Student: Which surface of the target, an ArsR family transcriptional regulator from Myxococcota, does this nanobody cover? I am numbering each chain sequentially, without an antibody scheme.

Target: MVKSSSVATARKGTAAPRTTTKATKAAPTGEKPTCRHDDAPARRGSVGTLALARAAALFRACGDPERLRLLERLSQGEFCVSELAAESGEGLSTVSQRLRLLRTEGLVSRRREGKHIYYALSDQHVADLIQSALEHALEPRSHAHTGEEDE

Starting nanobody: QVQLQESGGGLVQPGGSLRLSCAASGFTFSLYWMSWVRQAPGEGREWVSDISGRDGRTFYADSVKGRFTIARDNVKNTLYLLMDSLKSDDTAVYYCARTFVGPGGKDRSVSHWGQGTQVTVSS

Predicted complex (target, then binder):
Amino acid sequence: MVKSSSVATARKGTAAPRTTTKATKAAPTGEKPTCRHDDAPARRGSVGTLALARAAALFRACGDPERLRLLERLSQGEFCVSELAAESGEGLSTVSQRLRLLRTEGLVSRRREGKHIYYALSDQHVADLIQSALEHALEPRSHAHTGEEDE
Amino acid sequence: QVQLQESGGGLVQPGGSLRLSCAASGFTFSLYWMSWVRQAPGEGREWVSDISGRDGRTFYADSVKGRFTIARDNVKNTLYLLMDSLKSDDTAVYYCARTFVGPGGKDRSVSHWGQGTQVTVSS
Repeated sequence: MVKSSSVATARKGTAAPRTTTKATKAAPTGEKPTCRHDDAPARRGSVGTLALARAAALFRACGDPERLRLLERLSQGEFCVSELAAESGEGLSTVSQRLRLLRTEGLVSRRREGKHIYYALSDQHVADLIQSALEHALEPRSHAHTGEEDE
Repeated sequence: QVQLQESGGGLVQPGGSLRLSCAASGFTFSLYWMSWVRQAPGEGREWVSDISGRDGRTFYADSVKGRFTIARDNVKNTLYLLMDSLKSDDTAVYYCARTFVGPGGKDRSVSHWGQGTQVTVSS
């Protein structure tokens, strides 16, 4: 059966009002902006240090065109190292090293079947990440420049 | 925005054939796995078939294997389902879906659904 990811067909009508309570009192003078340095550190709702470090490592692993090429290829299915190497024209050891790095950072997984080892993207979140980055990179420039000199 | 629009459904007799189409827009079609998923009256959604973005790798549910063929045209941004040897059990609304297909073809997650097209197999 299909697991429908009931992702977020966001029902709008999100009437979250919040309560924009207008304080109608006291029309004060114009207040100066202030920095919010003196608030107590938020303990709840903050992303933990470990999660940030892991996300940073994941982005560093993605920050190479050749590794992105592999990740995009793996978004198309499962492949063994020899298939990936043959398609790219690169050596088996080079492709294996990239796959090992990507696997260490949780971007790819491997599965043994008989004599072959197959690699794939680890999960939907990884696929979403890679596909979003590529979609953004493939967007055309939205407007032609008007010939500004110092661009 | 992602848009998926199915067409080609209809009424057909058992043993007949139909071809479904799904026009896709708002995303780079060839980057994604696409799937057909169906829902019979009173039932949950049932996965039918998947196809990879560029290299034509496919999976089929056992119930349709050998009778249905999934295909895509990345120039026209269109997904197809060719259905042969239709049976009454195939009566359902058929949805086009943009999907993630997990290792070994075991798990699927749908990111976007089409609106569906009705297929009715009845004598």

Tutor: Mainly two helical stretches of the target, Glu72 to Gln76 and Gln124 to Leu138, and their adjoining loops. CDR1 spans both helices, CDR2 sits by the first, and CDR3 reaches from target Glu78 to Ala127. All structures and outcomes here are computed predictions, with no measurements behind them.

Student: What does Ser52Met/Phe100Arg/Gly104Ala do to the nanobody?

Tutor: Ser52 in CDR2 grazes target Gln76. In CDR3, Phe100 rests against target Asp123, Gln124 and Ala127, and the Gly104 backbone hydrogen-bonds to target Glu78. This candidate ranks far lower than the start, which remains the current lead. No reliable pose emerges; losing the aromatic packing may hurt, but any of the substitutions could be responsible.

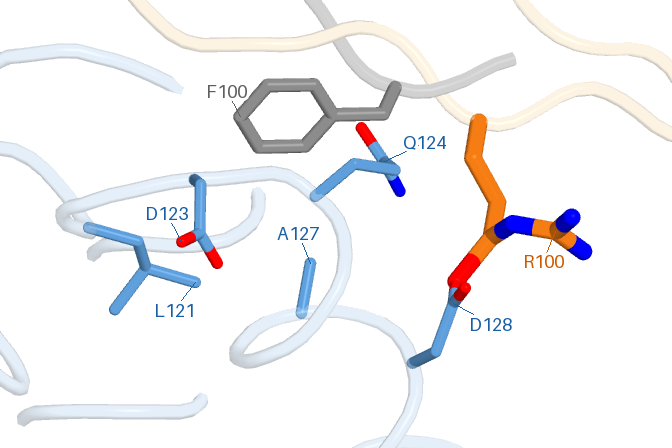
Phe100Arg near target Asp123, Gln124 and Ala127, with the old side chain gray, the new one orange and target residues blue. Here and below, any dashes link polar atoms that lie close in one sampled model; some don't hold up in repeat predictions, and the text doesn't count them.

Student: What about Trp33Leu/Arg57Trp?

Tutor: Trp33 in CDR1 hydrogen-bonds to the target's Ser75 backbone and covers its Gln76 and Gly77, while Arg57 in CDR2 bonds to the target's Glu78 backbone. The pair ranks higher and becomes the current lead. In a shifted pose, Leu33 only brushes target Gln76, and Trp57 target Arg73 and Glu83. The gain may come from new CDR3 packing against target Leu121 and Ser122, or from removing a positive charge near target Arg73.

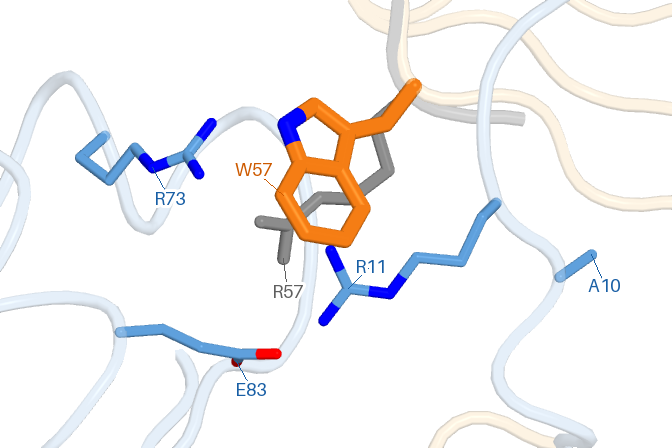
Arg57Trp with target Arg73 and Glu83, the old binder overlaid on the new pose.

Student: And Phe100Tyr on that design?

Tutor: Phe100 now lies against target Leu121, Asp123, Gln124 and Ala127. The modelled interface deteriorates, so phenylalanine stays. Tyrosine adds hydrogen bonds to the target backbone at Leu121 and Asp123, but the pose moves and binder Arg54 loses its backbone bond to target Gln76, perhaps outweighing the gains.

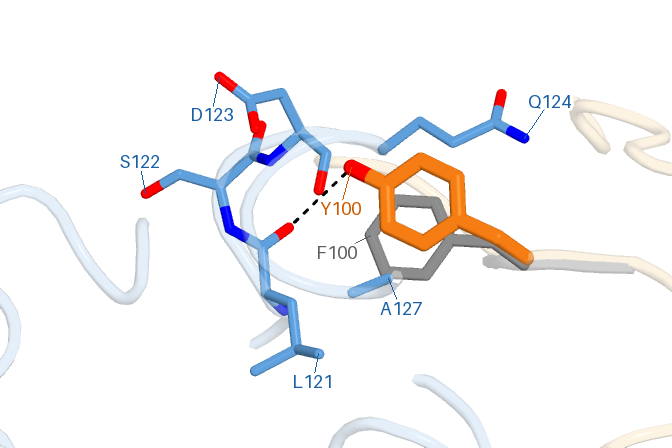
Phe100Tyr with target Leu121, Asp123 and Gln124, the old binder overlaid on the new pose.

Student: How does Leu31Asn/Phe59Met fare?

Tutor: Leu31 in CDR1 nestles against target Leu134, Glu135 and Leu138, its backbone bonding to target Gln76. Phe59 in CDR2 scarcely reaches target Ala8. This is expected to be a much weaker binder and is dropped. It cannot be placed confidently, plausibly because polar asparagine suits the target's leucines poorly, though that substitution is not isolated.

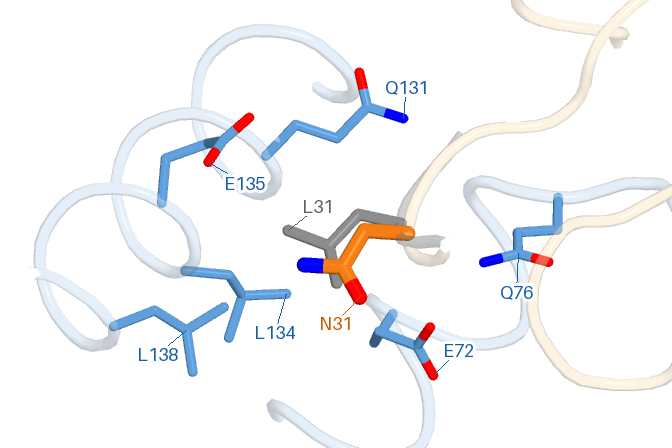
Leu31Asn overlaid on the earlier pose, near target Leu134, Glu135 and Leu138.

Student: What happens with Ser52Asn?

Tutor: Ser52 makes only glancing contact with target Gln76. The candidate ranks better and takes over as the current lead. Asn52 packs against that glutamine, and a pose shift lets the binder's Gly105 backbone bond to target Glu78. A somewhat longer polar side chain probably closes a gap.

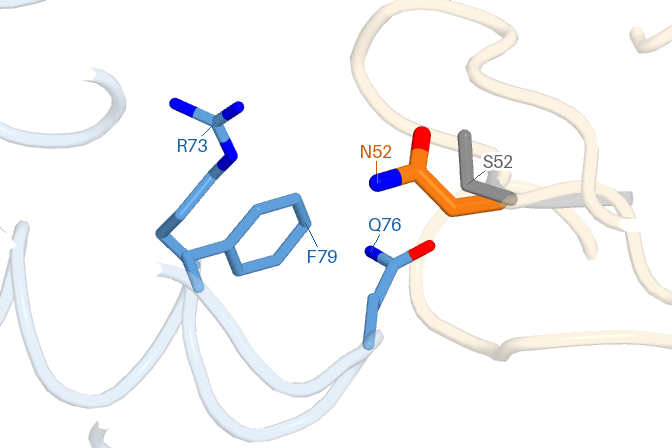
Ser52Asn beside target Arg73, Gln76 and Phe79.

Student: And Ser30Thr/Leu31Trp/Asp107Ala?

Tutor: The Ser30 and Leu31 backbones in CDR1 bond to target Gln76, Leu31 also meets the target's leucines, and Asp107 in CDR3 skims target Met1 and Val2. The combination ranks far worse and is discarded. There is no trustworthy pose. Tryptophan may be too bulky here, although the other substitutions could contribute.

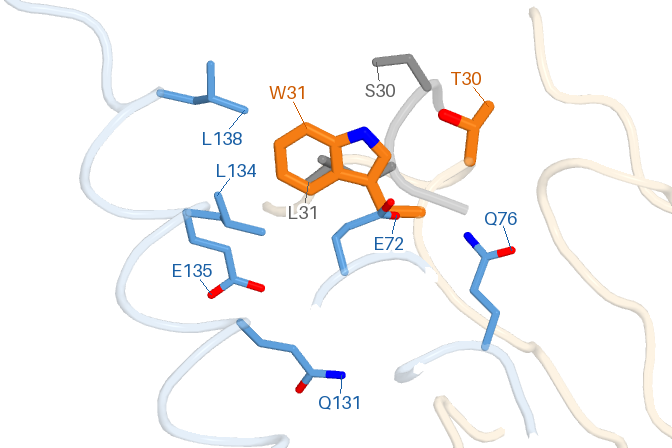
Ser30Thr/Leu31Trp near target Gln76, Leu134 and Leu138.

Student: What comes of Leu33Trp/Phe100Tyr/Gly104Glu?

Tutor: Leu33 leans on target Gln76, Phe100 occupies its patch around target Gln124, and the Gly104 backbone bonds to target Glu78. The modelled interface improves, and all three are carried forward. The pose adjusts: Trp33 regains its bond to the target's Ser75 backbone, Tyr100 packs against target Asp123, Gln124 and Ala127, and Glu104 adds a salt bridge to target Arg111. Binder Asn52 now bonds to the target's Gln76 backbone. Since tyrosine alone ranks lower in the earlier setting, its partners may supply the gain or change how it fits.

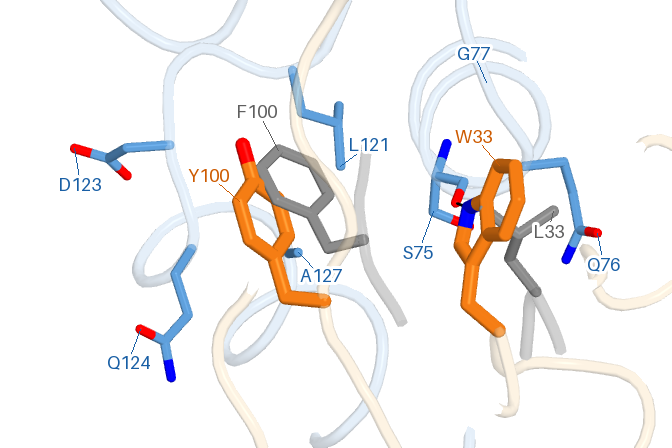
Leu33Trp/Phe100Tyr with target Ser75, Gln76, Asp123 and Gln124.

Student: How about Phe27Tyr/Asn52Asp/Tyr100His?

Tutor: Phe27 in CDR1 lightly touches target Glu135, while Asn52 and Tyr100 hold the contacts just described. This candidate ranks far below the current lead, which stays. No convincing pose is found. A new charge beside the target backbone, or a smaller, more polar ring at binder position 100, could be the cause.

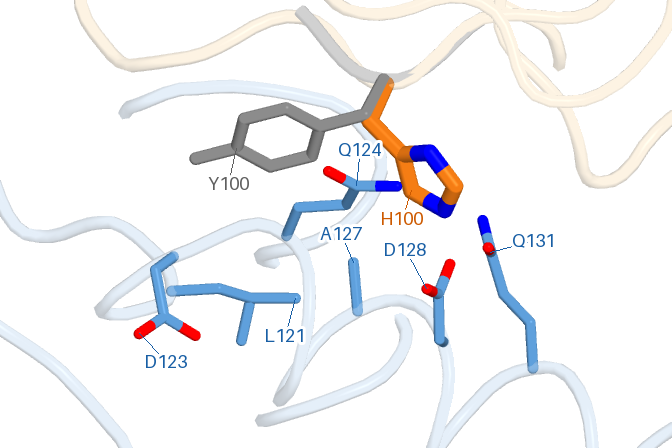
Tyr100His overlaid on the earlier pose, near target Asp123, Gln124 and Ala127.

Student: What does Glu104Gly do by itself?

Tutor: Glu104 pairs with target Arg111 and bonds through its backbone to target Glu78. The ranking is essentially unchanged, and the current lead keeps glutamate. Glycine preserves the backbone bond, suggesting that the salt bridge adds little, as is common when water competes for charged groups.

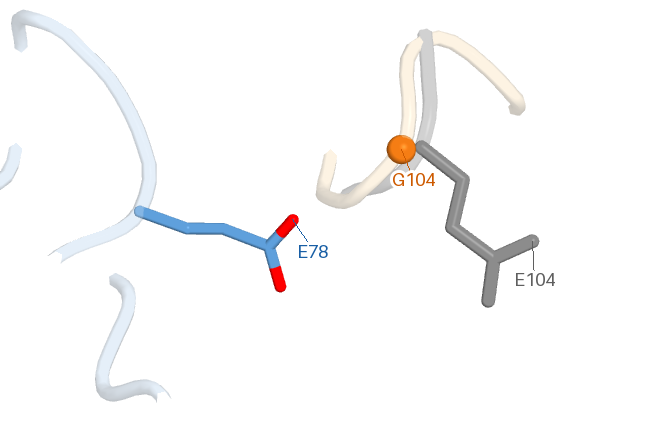
Glu104Gly with target Glu78, the old binder overlaid on the new pose.

Student: And Trp57Arg/Tyr100Phe?

Tutor: Trp57 now lies on target Gly77 and Phe79, and Tyr100 on the patch around target Gln124. A much weaker binder is expected, so neither is adopted. The pose is uncertain, even though both residues occur in the starting design. Their value seems to depend on the surrounding sequence, and losing tryptophan's packing is one possible explanation.

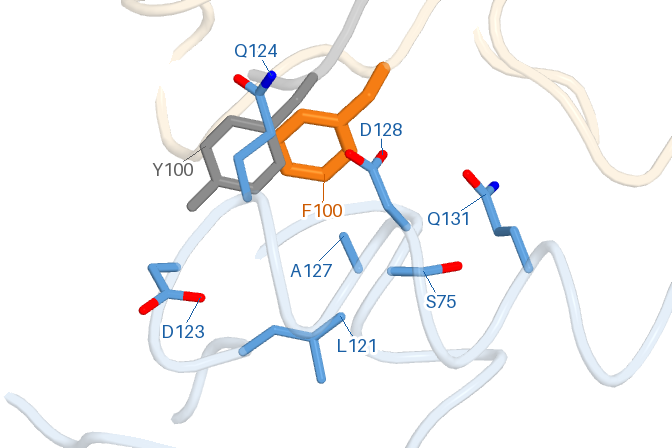
Tyr100Phe beside target Asp123, Gln124 and Ala127.

Student: What is the effect of Trp33Thr?

Tutor: Trp33 bonds to the target's Ser75 backbone and presses against its Gln76. With threonine the design ranks far lower, so tryptophan remains. No dependable pose results; presumably the short, branched side chain cannot replace the indole's reach and broad face.

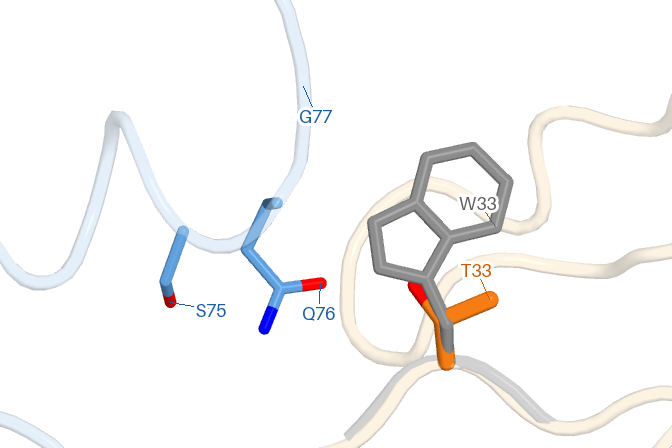
Trp33Thr overlaid on the earlier pose, near target Ser75, Gln76 and Gly77.

Student: Where does Leu31Tyr/Asn52Gly land?

Tutor: Leu31 now contacts target Glu72, Leu134 and Glu135, with backbone bonds to target Gln76 and Gln131. Asn52 bonds to the target's Gln76 backbone. The pair ranks much worse and is set aside. Without a credible pose the cause is speculative: tyrosine may crowd the leucine's site, while glycine removes a hydrogen-bonding side chain.

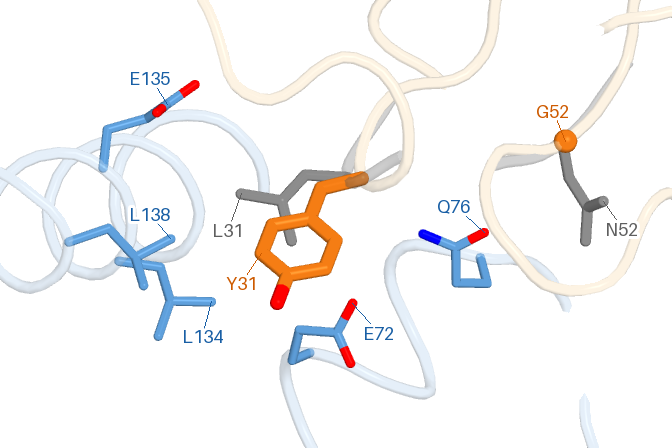
Leu31Tyr/Asn52Gly overlaid on the earlier pose, near target Glu72, Gln76 and Leu134.

Student: What about Phe27Tyr/Thr28Ala?

Tutor: In CDR1, Phe27 grazes target Glu135, whereas Thr28 bonds to it through both backbone and side chain and touches target Leu138. The modelled interface deteriorates, and the current lead stands. Tyr27 stays marginal and Ala28 keeps only the backbone bond. As the pose moves, binder Leu31 loses its packing against target Glu135, and binder Tyr32 its hydrogen bond there. Threonine's removal looks the likelier cause.

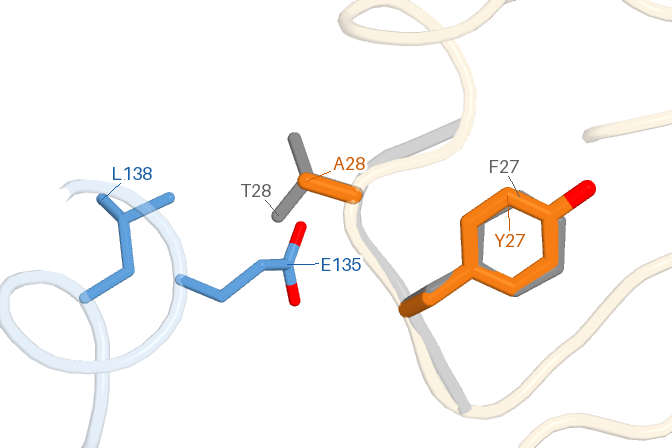
Phe27Tyr/Thr28Ala with target Glu135 and Leu138, the old binder overlaid on the new pose.

Student: How does Trp33Tyr compare?

Tutor: Trp33, again, engages the target's Ser75 backbone and Gln76. Tyrosine ranks lower and is not kept. It still packs against target Gln76, but bonds to that residue's backbone instead, in a shifted pose. A different aromatic donor apparently reproduces only part of tryptophan's fit.

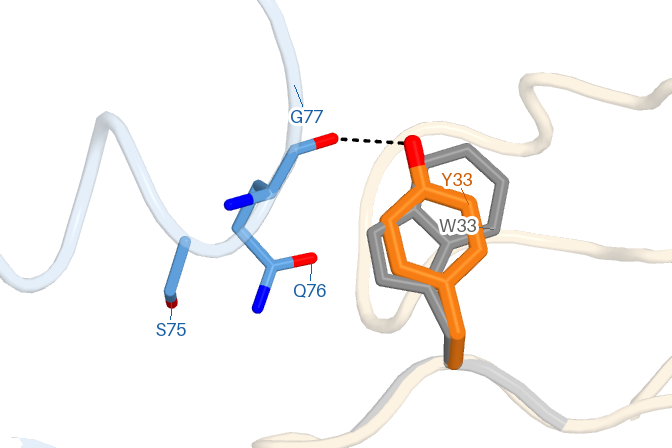
Trp33Tyr with target Ser75, Gln76 and Gly77, the old binder overlaid on the new pose.

Student: And Tyr32His/Asp55Glu/Tyr100Arg?

Tutor: Tyr32 in CDR1 rests on target Gln131 and bonds to target Glu135, Asp55 in CDR2 forms a salt bridge with target Arg73, and Tyr100 covers the patch around target Gln124. This candidate is expected to bind far more weakly and is rejected. Its placement is unresolved. Arginine may be a poor replacement for the ring, but it is never tried alone.

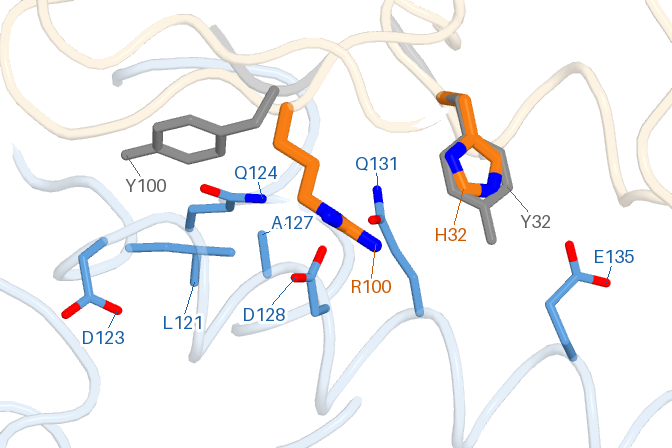
Tyr32His/Tyr100Arg overlaid on the earlier pose, near target Gln124, Gln131 and Glu135.

Student: What does Pro103Leu/Glu104Gly do?

Tutor: In CDR3, Pro103 sits against target Glu78, and Glu104 engages target Glu78 and Arg111. The candidate ranks far worse, leaving the current lead in place. The pose shifts, Leu103 finds no lasting contact, and Gly104 hardly reaches target Glu78. Because Glu104Gly alone changes little, the proline substitution is the likely cause, perhaps through a loss of loop rigidity.

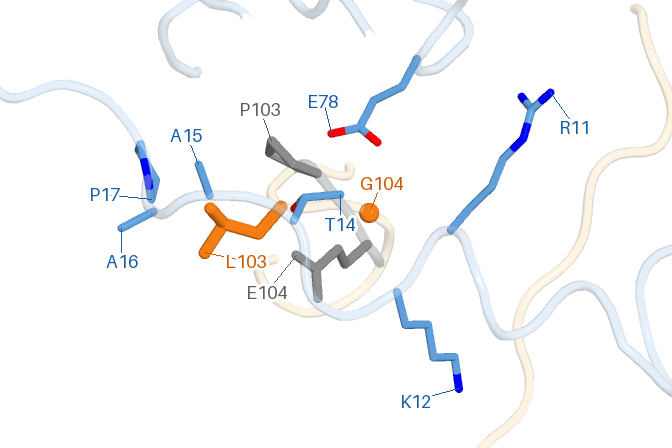
Pro103Leu/Glu104Gly with target Arg11, Lys12 and Glu78, the old binder overlaid on the new pose.

Student: Which design is best overall?

Tutor: The one carrying Ser52Asn/Arg57Trp/Phe100Tyr/Gly104Glu. It ranks far higher than the start, and its interface is confidently predicted.

Its sequence: QVQLQESGGGLVQPGGSLRLSCAASGFTFSLYWMSWVRQAPGEGREWVSDINGRDGWTFYADSVKGRFTIARDNVKNTLYLLMDSLKSDDTAVYYCARTYVGPEGKDRSVSHWGQGTQVTVSS

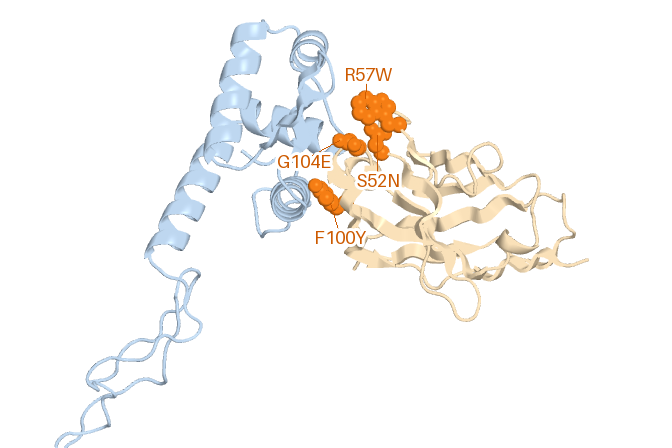
The whole final complex, with the target pale blue, the binder pale orange and side chains that differ from the start as orange spheres.

Student: So what does this target want from a binder?

Tutor: Around target Gln76, the predictions favor tryptophan at binder position 33 and asparagine at 52, both supported by single substitutions. Along target Gln131 to Leu138, they favor the hydroxyls of binder Thr28 and Tyr32 flanking a medium-sized hydrophobic Leu31, though that evidence comes from combined substitutions. The same caution applies to aromatic Trp57 against target Phe79, and Tyr100 against target Gln124. Binder Pro103 appears to hold CDR3 against target Glu78, while position 104 accepts glutamate or glycine.

In this binder, the predictions argue against threonine or tyrosine at 33 and leucine at 103, and more tentatively against alanine at 28, polar or bulky residues at 31, and arginine or histidine at 100.